# Fitting an antibody to a bacterial tRNA methyltransferase

How can one surface cover exposed tryptophans and leucines while accommodating the charged side chains beside them? Hydrophobic groups gain from burial, whereas charges pay for losing water unless they find a partner. This site on bacterial tRNA (cytidine(34)-2'-O)-methyltransferase poses that problem to an antibody Fv.

Target sequence: MRIHADPPLNIVLYEPQIPPNTGNIARLCAAVRCHMILLGRLGFELTDSQLKRAGLDYWQWVSWEHHEDPKIFLENLPQSSVRCLSVHVEKPYTQMNPSHGDYLFFGKETTGLPKTWLERYSKQAFTIPMWESGVRSLNLGSSVAIVVYDALRQLKKF

Starting antibody: VH: EVQLQQSGPELVKPGASVKMSCKASGYTFASYLIHWVKQKPGQGLEWIGFILHAFDITKYNEKFKGKATLTSDKSSSTAYMELSSLTSKDSAVYYCAREKSPFGPLDYWGQGTTLTVSS VL: DVLMTQTPLSLPVSLGDQASISCRSSQSLRRYRPFYYLEWYLQKPGQSPKLLIYKASYRASGVPDRFSGSGSGTDFTLKISRVEAEDLGVYYCFQNYGETLTFGGGTKLEIK

Folding the sequences together gives this model.
């Protein structure tokens, strides 16, 4: 349940809706010792069987917390620590240039991050390039895995 | 209204075990952590451990490993603590408290269960 | 384990006075900026503890604004701007950061 006091990255899921995605992301965060933050209203209960199944016995190694008020949470973060992921921007995630302990924000599976946040953090918003026009977006778990591992590489954690 | 109702006072002999309960109401029991805290008469508070039913997780203060056992039952919305091999040092008031997610806070507390271990 | 040291152990006051209670941790309570995982609880005579402050400075629901928390790193303070009779009891700080969670030793607020 509790891990390092100094995670290399904080992975923020804004109002996640699909239990297996959150469970798989929790597993990833445990494996790489990042902190997972559930932000706002969850689209599922923590007792959800698909959430539990995806996490199995490694929930014990997951460092996570739930902040219910997204506005209060965001107001307490340094502006420069926020990195947003969205399909609505052009700059690729490989240009993120993260700092240790930065907050990587991922939006709802259905609608992504609030437009007002993307406007506020426009210089710190990034996308995952896709070349097939018939694919609208990637699964949230896949998106987090791609971005987090590259951010760790940029931080020279491997 | 969120409430944590603890079981009544216990008077037991040294060497015995006791199992006390903490019944939750007014929220989804299985999704919140339940902490247990010890307070000896006239003394401060000492954290024992927690249980989170949703993920089958328990965590203990090392000082209480082997002394305390935490369990829970979703159908009755009840957390339990069993204390074994009781001595006079175990005489205290024991509280349960809930936590919405790890890293706090402990926003609601039970009324406490008084345990007296006497020869 | 994170050691929590409270001062003073006893704080006699008159009604209407300002009161200040100190809590020091043996190591930083910051998981990441700006969050400090330090809580304050009040235990009134004959009652269970009640949450006053979390994350060092945020008042819990229903807590009067005469209570304020501050501090950073290892040094934290709870202030009561105008003590009322209902504020009597023992105040505990609590770190919700480490592997083992620990309380301070308590500060008894009592009326002169």
């Amino acid at each position: 349940m509790r891990i390092h006091a100094d995670p290399p990255l904080n992975i923020v899921l804004y109002e996640p809706q699909i239990p297996p995605n959150t469970g798989n992301i929790a597993r990833l965060c445990a494996a790489v010792r990042c902190h997972m933050i559930l932000l706002g209203r969850l689209g599922f209960e923590l007792t959800d069987s698909q959430l539990k199944r995806a996490g199995l016995d490694y929930w014990q190694w997951v460092s996570w917390e739930h902040h219910e008020d997204p506005k209060i949470f965001l107001e307490n973060l340094p502006q420069s620590s926020v990195r947003c992921l969205s399909v609505h921007v052009e700059k690729p995630y490989t240009q993120m240039n993260p700092s240790h302990g930065d907050y990587l924000f991922f939006g709802k599976e259905t609608t992504g991050l609030p437009k007002t946040w993307l406007e506020r953090y426009s210089k710190q918003a990034f996308t995952i390039p896709m070349w097939e026009s018939g694919v609208r977006s990637l699964n949230l778990g896949s998106s987090v895995a791609i971005v987090v591992y590259d951010a760790l590489r940029q931080l020279k954690k491997f | 209204e969120v409430q944590l109702q603890q079981s009544g006072p216990e008077l037991v002999k040294p060497g015995a075990s006791v199992k006390m309960s903490c019944k939750a109401s007014g929220y989804t029991f299985a999704s919140y952590l339940i902490h247990w805290v010890k307070q000896k008469p006239g003394q401060g508070l000492e954290w024992i451990g927690f249980i989170l039913h949703a993920f089958d997780i328990t965590k203990y203060n090392e000082k209480f490993k082997g002394k305390a056992t935490l369990t829970s039952d979703k159908s009755s919305s009840t957390a339990y603590m069993e204390l074994s091999s009781l001595t006079s040092k175990d005489s205290a008031v024991y509280y349960c408290a809930r936590e919405k997610s790890p890293f706090g806070p402990l926003d609601y507390w039970g009324q406490g269960t008084t345990l007296t271990v006497s020869s | 384990d994170v050691l929590m040291t409270q001062t003073p152990l006893s704080l006699p006051v008159s009604l209407g006075d300002q009161a200040s209670i100190s809590c020091r941790s043996s190591q930083s309570l910051r998981r990441y900026r700006p969050f400090y995982y330090l809580e304050w609880y009040l235990q009134k005579p004959g009652q269970s503890p009640k949450l006053l402050i979390y994350k060092a400075s945020y008042r819990a629901s229903g807590v009067p604004d005469r209570f304020s928390g501050s501090g950073s790193g290892t040094d934290f303070t709870l202030k009561i701007s105008r003590v009322e009779a209902e504020d009597l009891g023992v105040y505990y700080c609590f770190q919700n950061y480490g592997e083992t969670l620990t309380f301070g030793g308590g500060t008894k607020l009592e009326i002169k």

Every structure and binding verdict here comes from computation rather than experiment. Antibody residues are marked heavy or light and numbered sequentially along each chain. Each candidate is built from the baseline, the best design so far, and compared with it.

## The heavy-chain loops and their light-chain neighbours

The first candidate changes heavy proline 102 to leucine and light phenylalanine 35 to lysine. The proline, in the third heavy loop, rests on target Met1 and Trp64. The phenylalanine, in the first light loop, lies against target His67, Phe73 and Asn76. Predicted binding after these substitutions is far worse than that of the baseline, which stays. No reliable pose emerges. Losing a rigid proline and putting a charge in an aromatic patch could each be costly, but their effects cannot be separated.

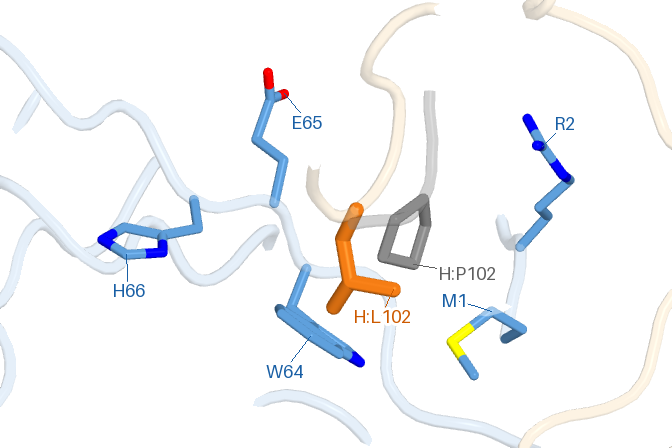
Heavy proline 102 to leucine, overlaid on the earlier pose, with the old side chain gray, the new one orange, and target Met1, Arg2, Trp64, Glu65 and His66 blue. Here and below, any dashes link polar atoms that lie close in one sampled model; the text follows the consensus of the predictions, so the two can differ.

Next come heavy threonine 28 to serine and heavy leucine 52 to phenylalanine, in the first and second heavy loops. The threonine grazes target Glu45, and the leucine contacts target Met1. If both are applied, binding is expected to go up, so this becomes the baseline. The serine makes no lasting contact, while the phenylalanine keeps target Met1 and adds Trp64. The broader ring is the likelier contributor, although it is not tested alone.

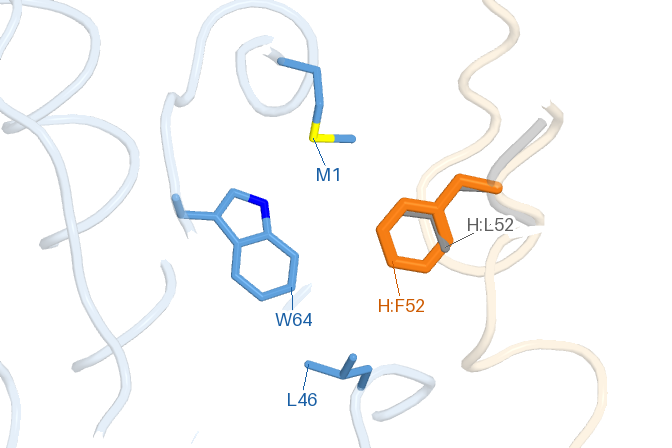
Heavy leucine 52 to phenylalanine, with target Met1, Leu46 and Trp64.

Another candidate pairs heavy serine 31 to leucine with light glycine 98 to glutamate. The serine skims target Glu45, Leu46 and Thr47, and the glycine only just reaches target Arg2. Following these substitutions, modelled binding is sharply reduced, and neither is kept. The complex is too uncertain to read, though either small residue may occupy a spot with little spare room.

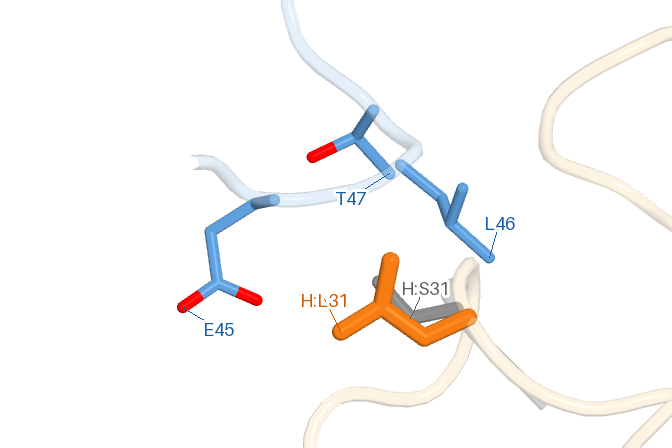
Heavy serine 31 to leucine, beside target Glu45, Leu46 and Thr47.

Heavy leucine 33 to phenylalanine alters a first-loop residue that has no consistent contact with the target. The substitution makes predicted binding stronger and joins the baseline. The new ring meets target Trp64, suggesting that it spans a gap the leucine leaves open. Elsewhere, heavy Ala54 gains contact with target Thr47, and light Tyr97 with target Ile3.

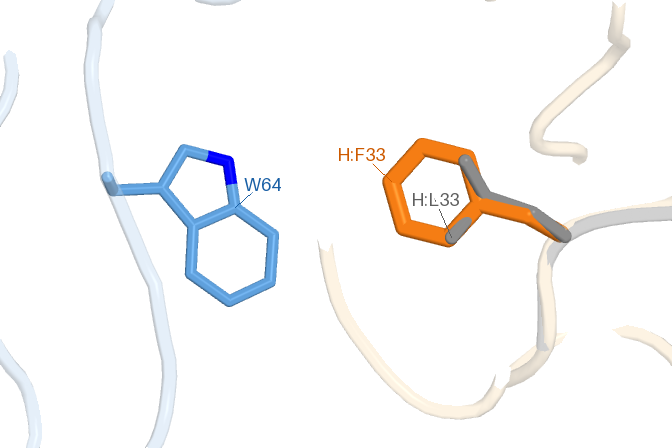
Heavy leucine 33 to phenylalanine, with target Trp64.

## Around the target's N-terminus

Light asparagine 96 to arginine replaces a third-loop residue that hydrogen-bonds to target Arg2. Should this substitution be made, recognition of the target is predicted to deteriorate greatly, so the asparagine stays. There is no dependable structure to inspect, but a longer, positive side chain could both crowd and repel the target's arginine.

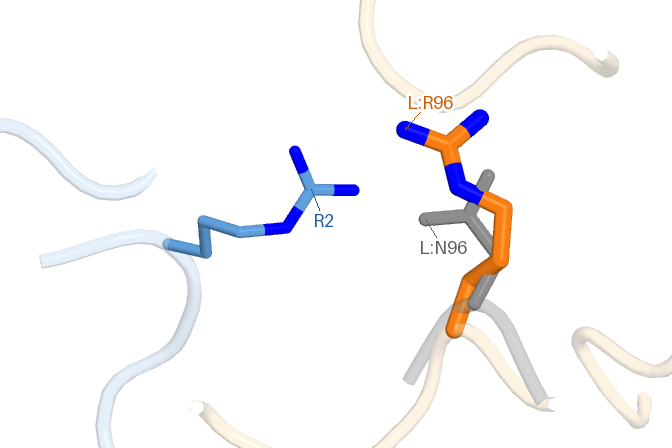
Light asparagine 96 to arginine, overlaid on the earlier pose near target Arg2.

The next candidate combines heavy phenylalanine 103 to glycine with light arginine 33 to histidine. The phenylalanine presses against target Arg2, Ile3, His35 and Glu65. The light-chain arginine also touches target Ile3, hydrogen-bonds to target His35 and forms a salt bridge with target Glu65. For this variant, computed affinity improves greatly, and both substitutions enter the baseline.

Both new residues only brush the target. However, heavy Ser101 now packs against target Glu65, and heavy Pro102 against target Arg2 and Ile3. Removing bulk may let the third heavy loop settle more closely, though neither substitution can be credited alone. A side chain with many contacts is not necessarily the best occupant of its position.

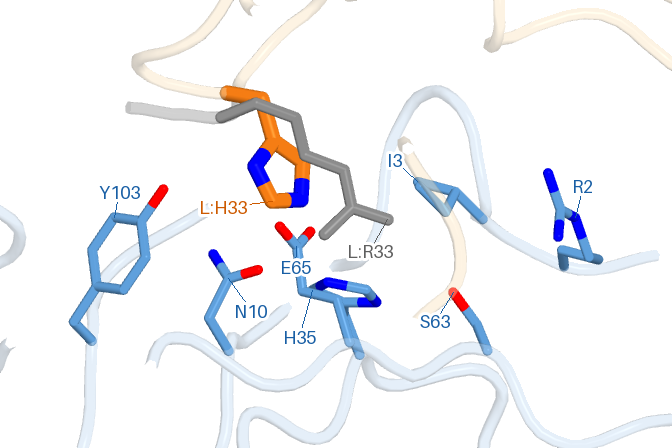
Light arginine 33 to histidine, with target residues including Ile3, His35, Glu65 and Tyr103.

## The second heavy loop and its surroundings

Heavy phenylalanine 55 to tyrosine comes with light tyrosine 58 to phenylalanine, adding one hydroxyl and removing another. The heavy ring sits among target Leu51, Trp59 and Trp64, while the light tyrosine touches target Ile72 and hydrogen-bonds to target Asn76. Modelled binding after this exchange is far worse than that of the baseline, which stands.

The pose shifts. Heavy Tyr55 hydrogen-bonds to the backbone of target Leu46 and trades target Trp64 for Lys52, while light Phe58 loses the bond to target Asn76. Either loss could outweigh the new hydrogen bond.

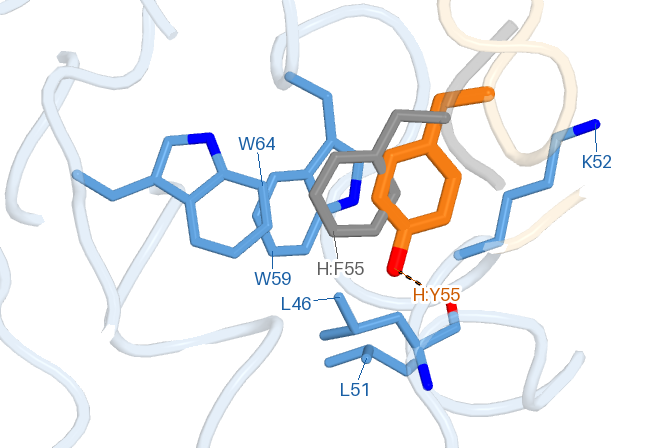
Heavy phenylalanine 55 to tyrosine, among target Leu46, Leu51, Lys52, Trp59 and Trp64.

Heavy phenylalanine 50 to leucine and heavy phenylalanine 55 to isoleucine replace rings that contact target Arg2 and the target's Leu51, Trp59 and Trp64 patch, respectively. If these are applied, binding is expected to go down steeply, so both rings stay. Heavy Leu50 still reaches target Arg2, but heavy Ile55 lies against target Lys52 and Trp59, leaving Leu51 and Trp64. A branched side chain may cover this patch less well than a flat ring, although both substitutions could contribute.

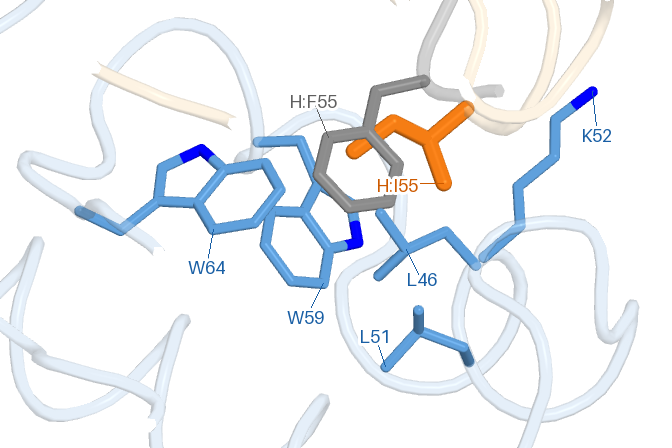
Heavy phenylalanine 55 to isoleucine, with target Leu51, Lys52, Trp59 and Trp64.

Heavy serine 31 to methionine is paired with heavy phenylalanine 50 to aspartate. The serine lightly touches target Glu45 through Thr47, and the ring leans on target Arg2. Following these substitutions, predicted binding is greatly reduced, and the baseline is retained.

In a shifted pose, the methionine packs against target Glu45 and Thr47, but the aspartate merely grazes target Met1 and forms no salt bridge with Arg2. Heavy Lys100 also loses its salt bridge to target Glu68. An opposite charge apparently does not guarantee a pairing, though the methionine may share the blame.

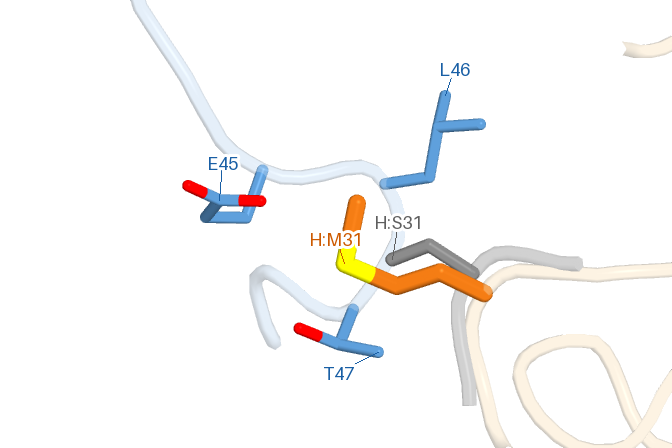
Heavy serine 31 to methionine, beside target Glu45, Leu46 and Thr47.

Another candidate returns heavy serine 28 to threonine and changes heavy phenylalanine 55 to leucine. The serine skims target Glu45, and the ring covers target Leu51, Trp59 and Trp64. The pair makes computed binding weaker and is set aside. The threonine has no stable contact, while the leucine keeps the ring's partners and adds target Lys52. Yet the pose moves, and heavy Lys100 again parts from target Glu68. The ring may help position the antibody as well as cover the patch.

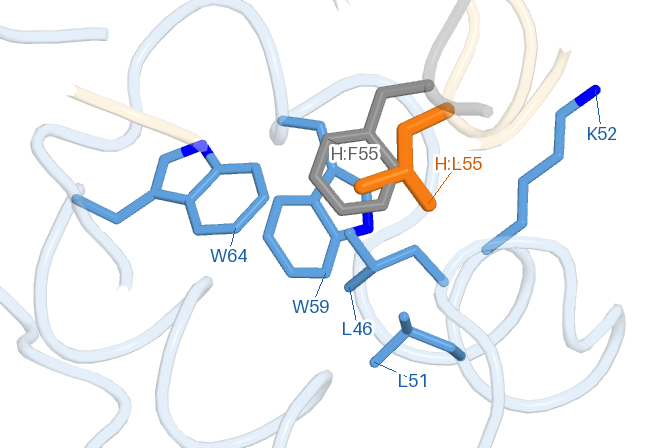
Heavy phenylalanine 55 to leucine, with target Leu51, Lys52, Trp59 and Trp64.

## Between target Arg2 and Trp64

Heavy phenylalanine 33 to isoleucine changes a ring that now contacts both target Arg2 and Trp64. Should it be made, modelled recognition deteriorates sharply, so the phenylalanine stays. The isoleucine only brushes target Met1, and heavy Glu99 loses its salt bridge with target Arg2. Since leucine also fares worse here, this position seems to need the ring's reach and shape beyond simple hydrophobicity.

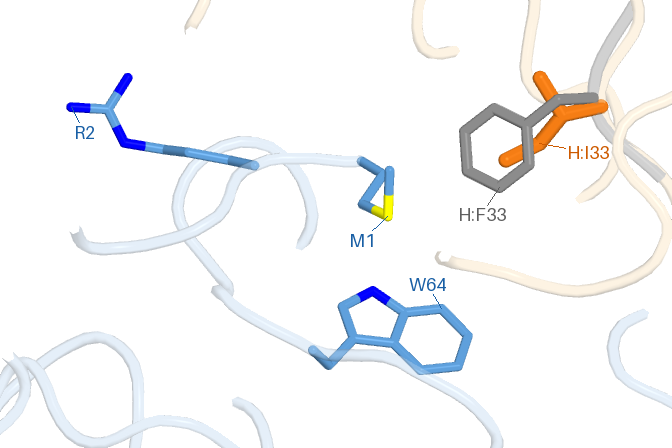
Heavy phenylalanine 33 to isoleucine, with target Met1, Arg2 and Trp64.

Heavy proline 102 to valine replaces a residue nestled against target Arg2, Ile3 and Trp64. For this variant, predicted affinity declines steeply, and the proline is kept. The valine touches target Trp64 and Glu65 and makes a backbone-to-backbone hydrogen bond with target His66. It gives up the N-terminal contacts, however, and heavy Phe33 loses target Trp64. Proline probably holds the loop in a shape that also serves its neighbours.

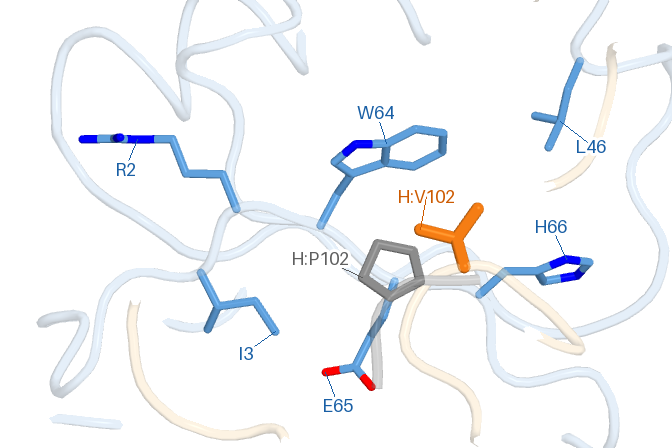
Heavy proline 102 to valine, among target Arg2, Ile3, Trp64, Glu65 and His66.

Heavy phenylalanine 52 to valine and light tyrosine 97 to asparagine remove rings that rest on target Trp64 and Ala5, respectively. Computed binding after these substitutions is far worse than that of the baseline, so neither is adopted. The valine finds no lasting partner, while the asparagine's backbone hydrogen-bonds to that of target Ile3. Several heavy-chain contacts with target Arg2 also vanish. Valine may be too short, but its effect is not isolated.

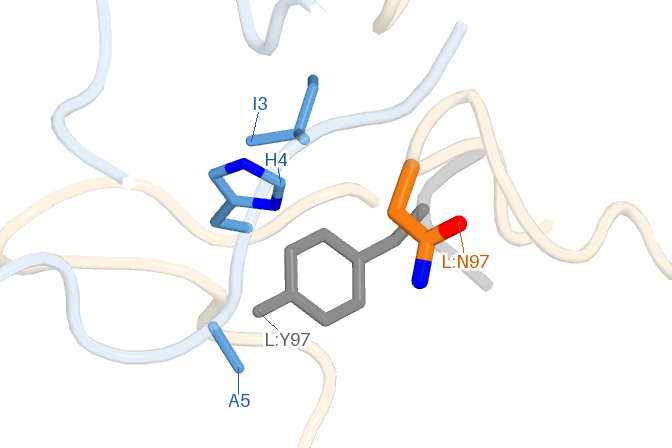
Light tyrosine 97 to asparagine, beside target Ile3, His4 and Ala5.

Heavy proline 102 to glycine is combined with light glutamate 99 to aspartate. The proline contacts target Arg2, Ile3 and Trp64, while the glutamate grazes target Met1. Following these substitutions, expected binding is greatly reduced, leaving the baseline unchanged. The glycine makes only glancing contacts. Light Asp99 gains a salt bridge with target Arg2, but heavy Glu99 loses its own. Exchanging one salt bridge for another may do little to offset a looser, less well packed loop.

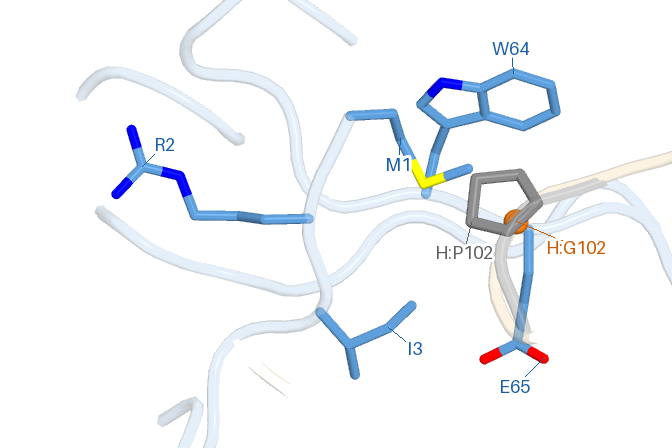
Heavy proline 102 to glycine, with target Met1, Arg2, Ile3, Trp64 and Glu65.

## The interface as a whole

The best design carries the substitutions giving heavy Ser28, Phe33, Phe52 and Gly103, and light His33. Its predicted binding is far better than that of the start, and its interface is modelled with confidence.

Final antibody: VH: EVQLQQSGPELVKPGASVKMSCKASGYSFASYFIHWVKQKPGQGLEWIGFIFHAFDITKYNEKFKGKATLTSDKSSSTAYMELSSLTSKDSAVYYCAREKSPGGPLDYWGQGTTLTVSS VL: DVLMTQTPLSLPVSLGDQASISCRSSQSLRRYHPFYYLEWYLQKPGQSPKLLIYKASYRASGVPDRFSGSGSGTDFTLKISRVEAEDLGVYYCFQNYGETLTFGGGTKLEIK

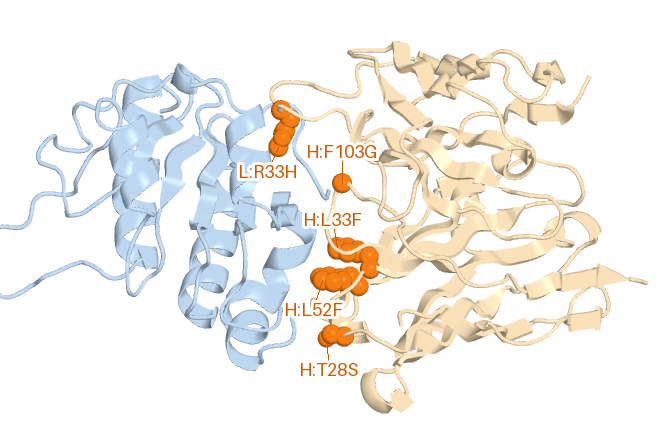
The whole final complex, with the target pale blue, the antibody pale orange, and side chains that differ from the start as orange spheres.

The predictions favor surrounding target Trp64 with phenylalanines at heavy 33, 52 and 55 and a proline at heavy 102. Single substitutions support heavy Phe33 and Pro102, while the evidence for the other rings comes from pairs. Next to this core they favor less bulk, in the combination of heavy Gly103 and light His33.

The favored design also gives the target's charges partners. Target Arg2 meets the ring of heavy Phe50, the acid of heavy Glu99 and the neutral amide of light Asn96. Target Glu68 pairs with heavy Lys100, and target Glu65 hydrogen-bonds to light Tyr37. Hydrogen bonds also join heavy Ser101 to the backbone of target His66, and light Tyr58 to target Asn76, where light Phe35 adds aromatic packing.

The predictions argue against trading the core rings for aliphatic side chains, replacing heavy Pro102, or placing arginine at light 96. More tentatively, they disfavor enlarging heavy Ser31 or putting a charge at heavy 50 or light 35. A new hydrogen bond or salt bridge appears to be a poor bargain when the surrounding packing is lost.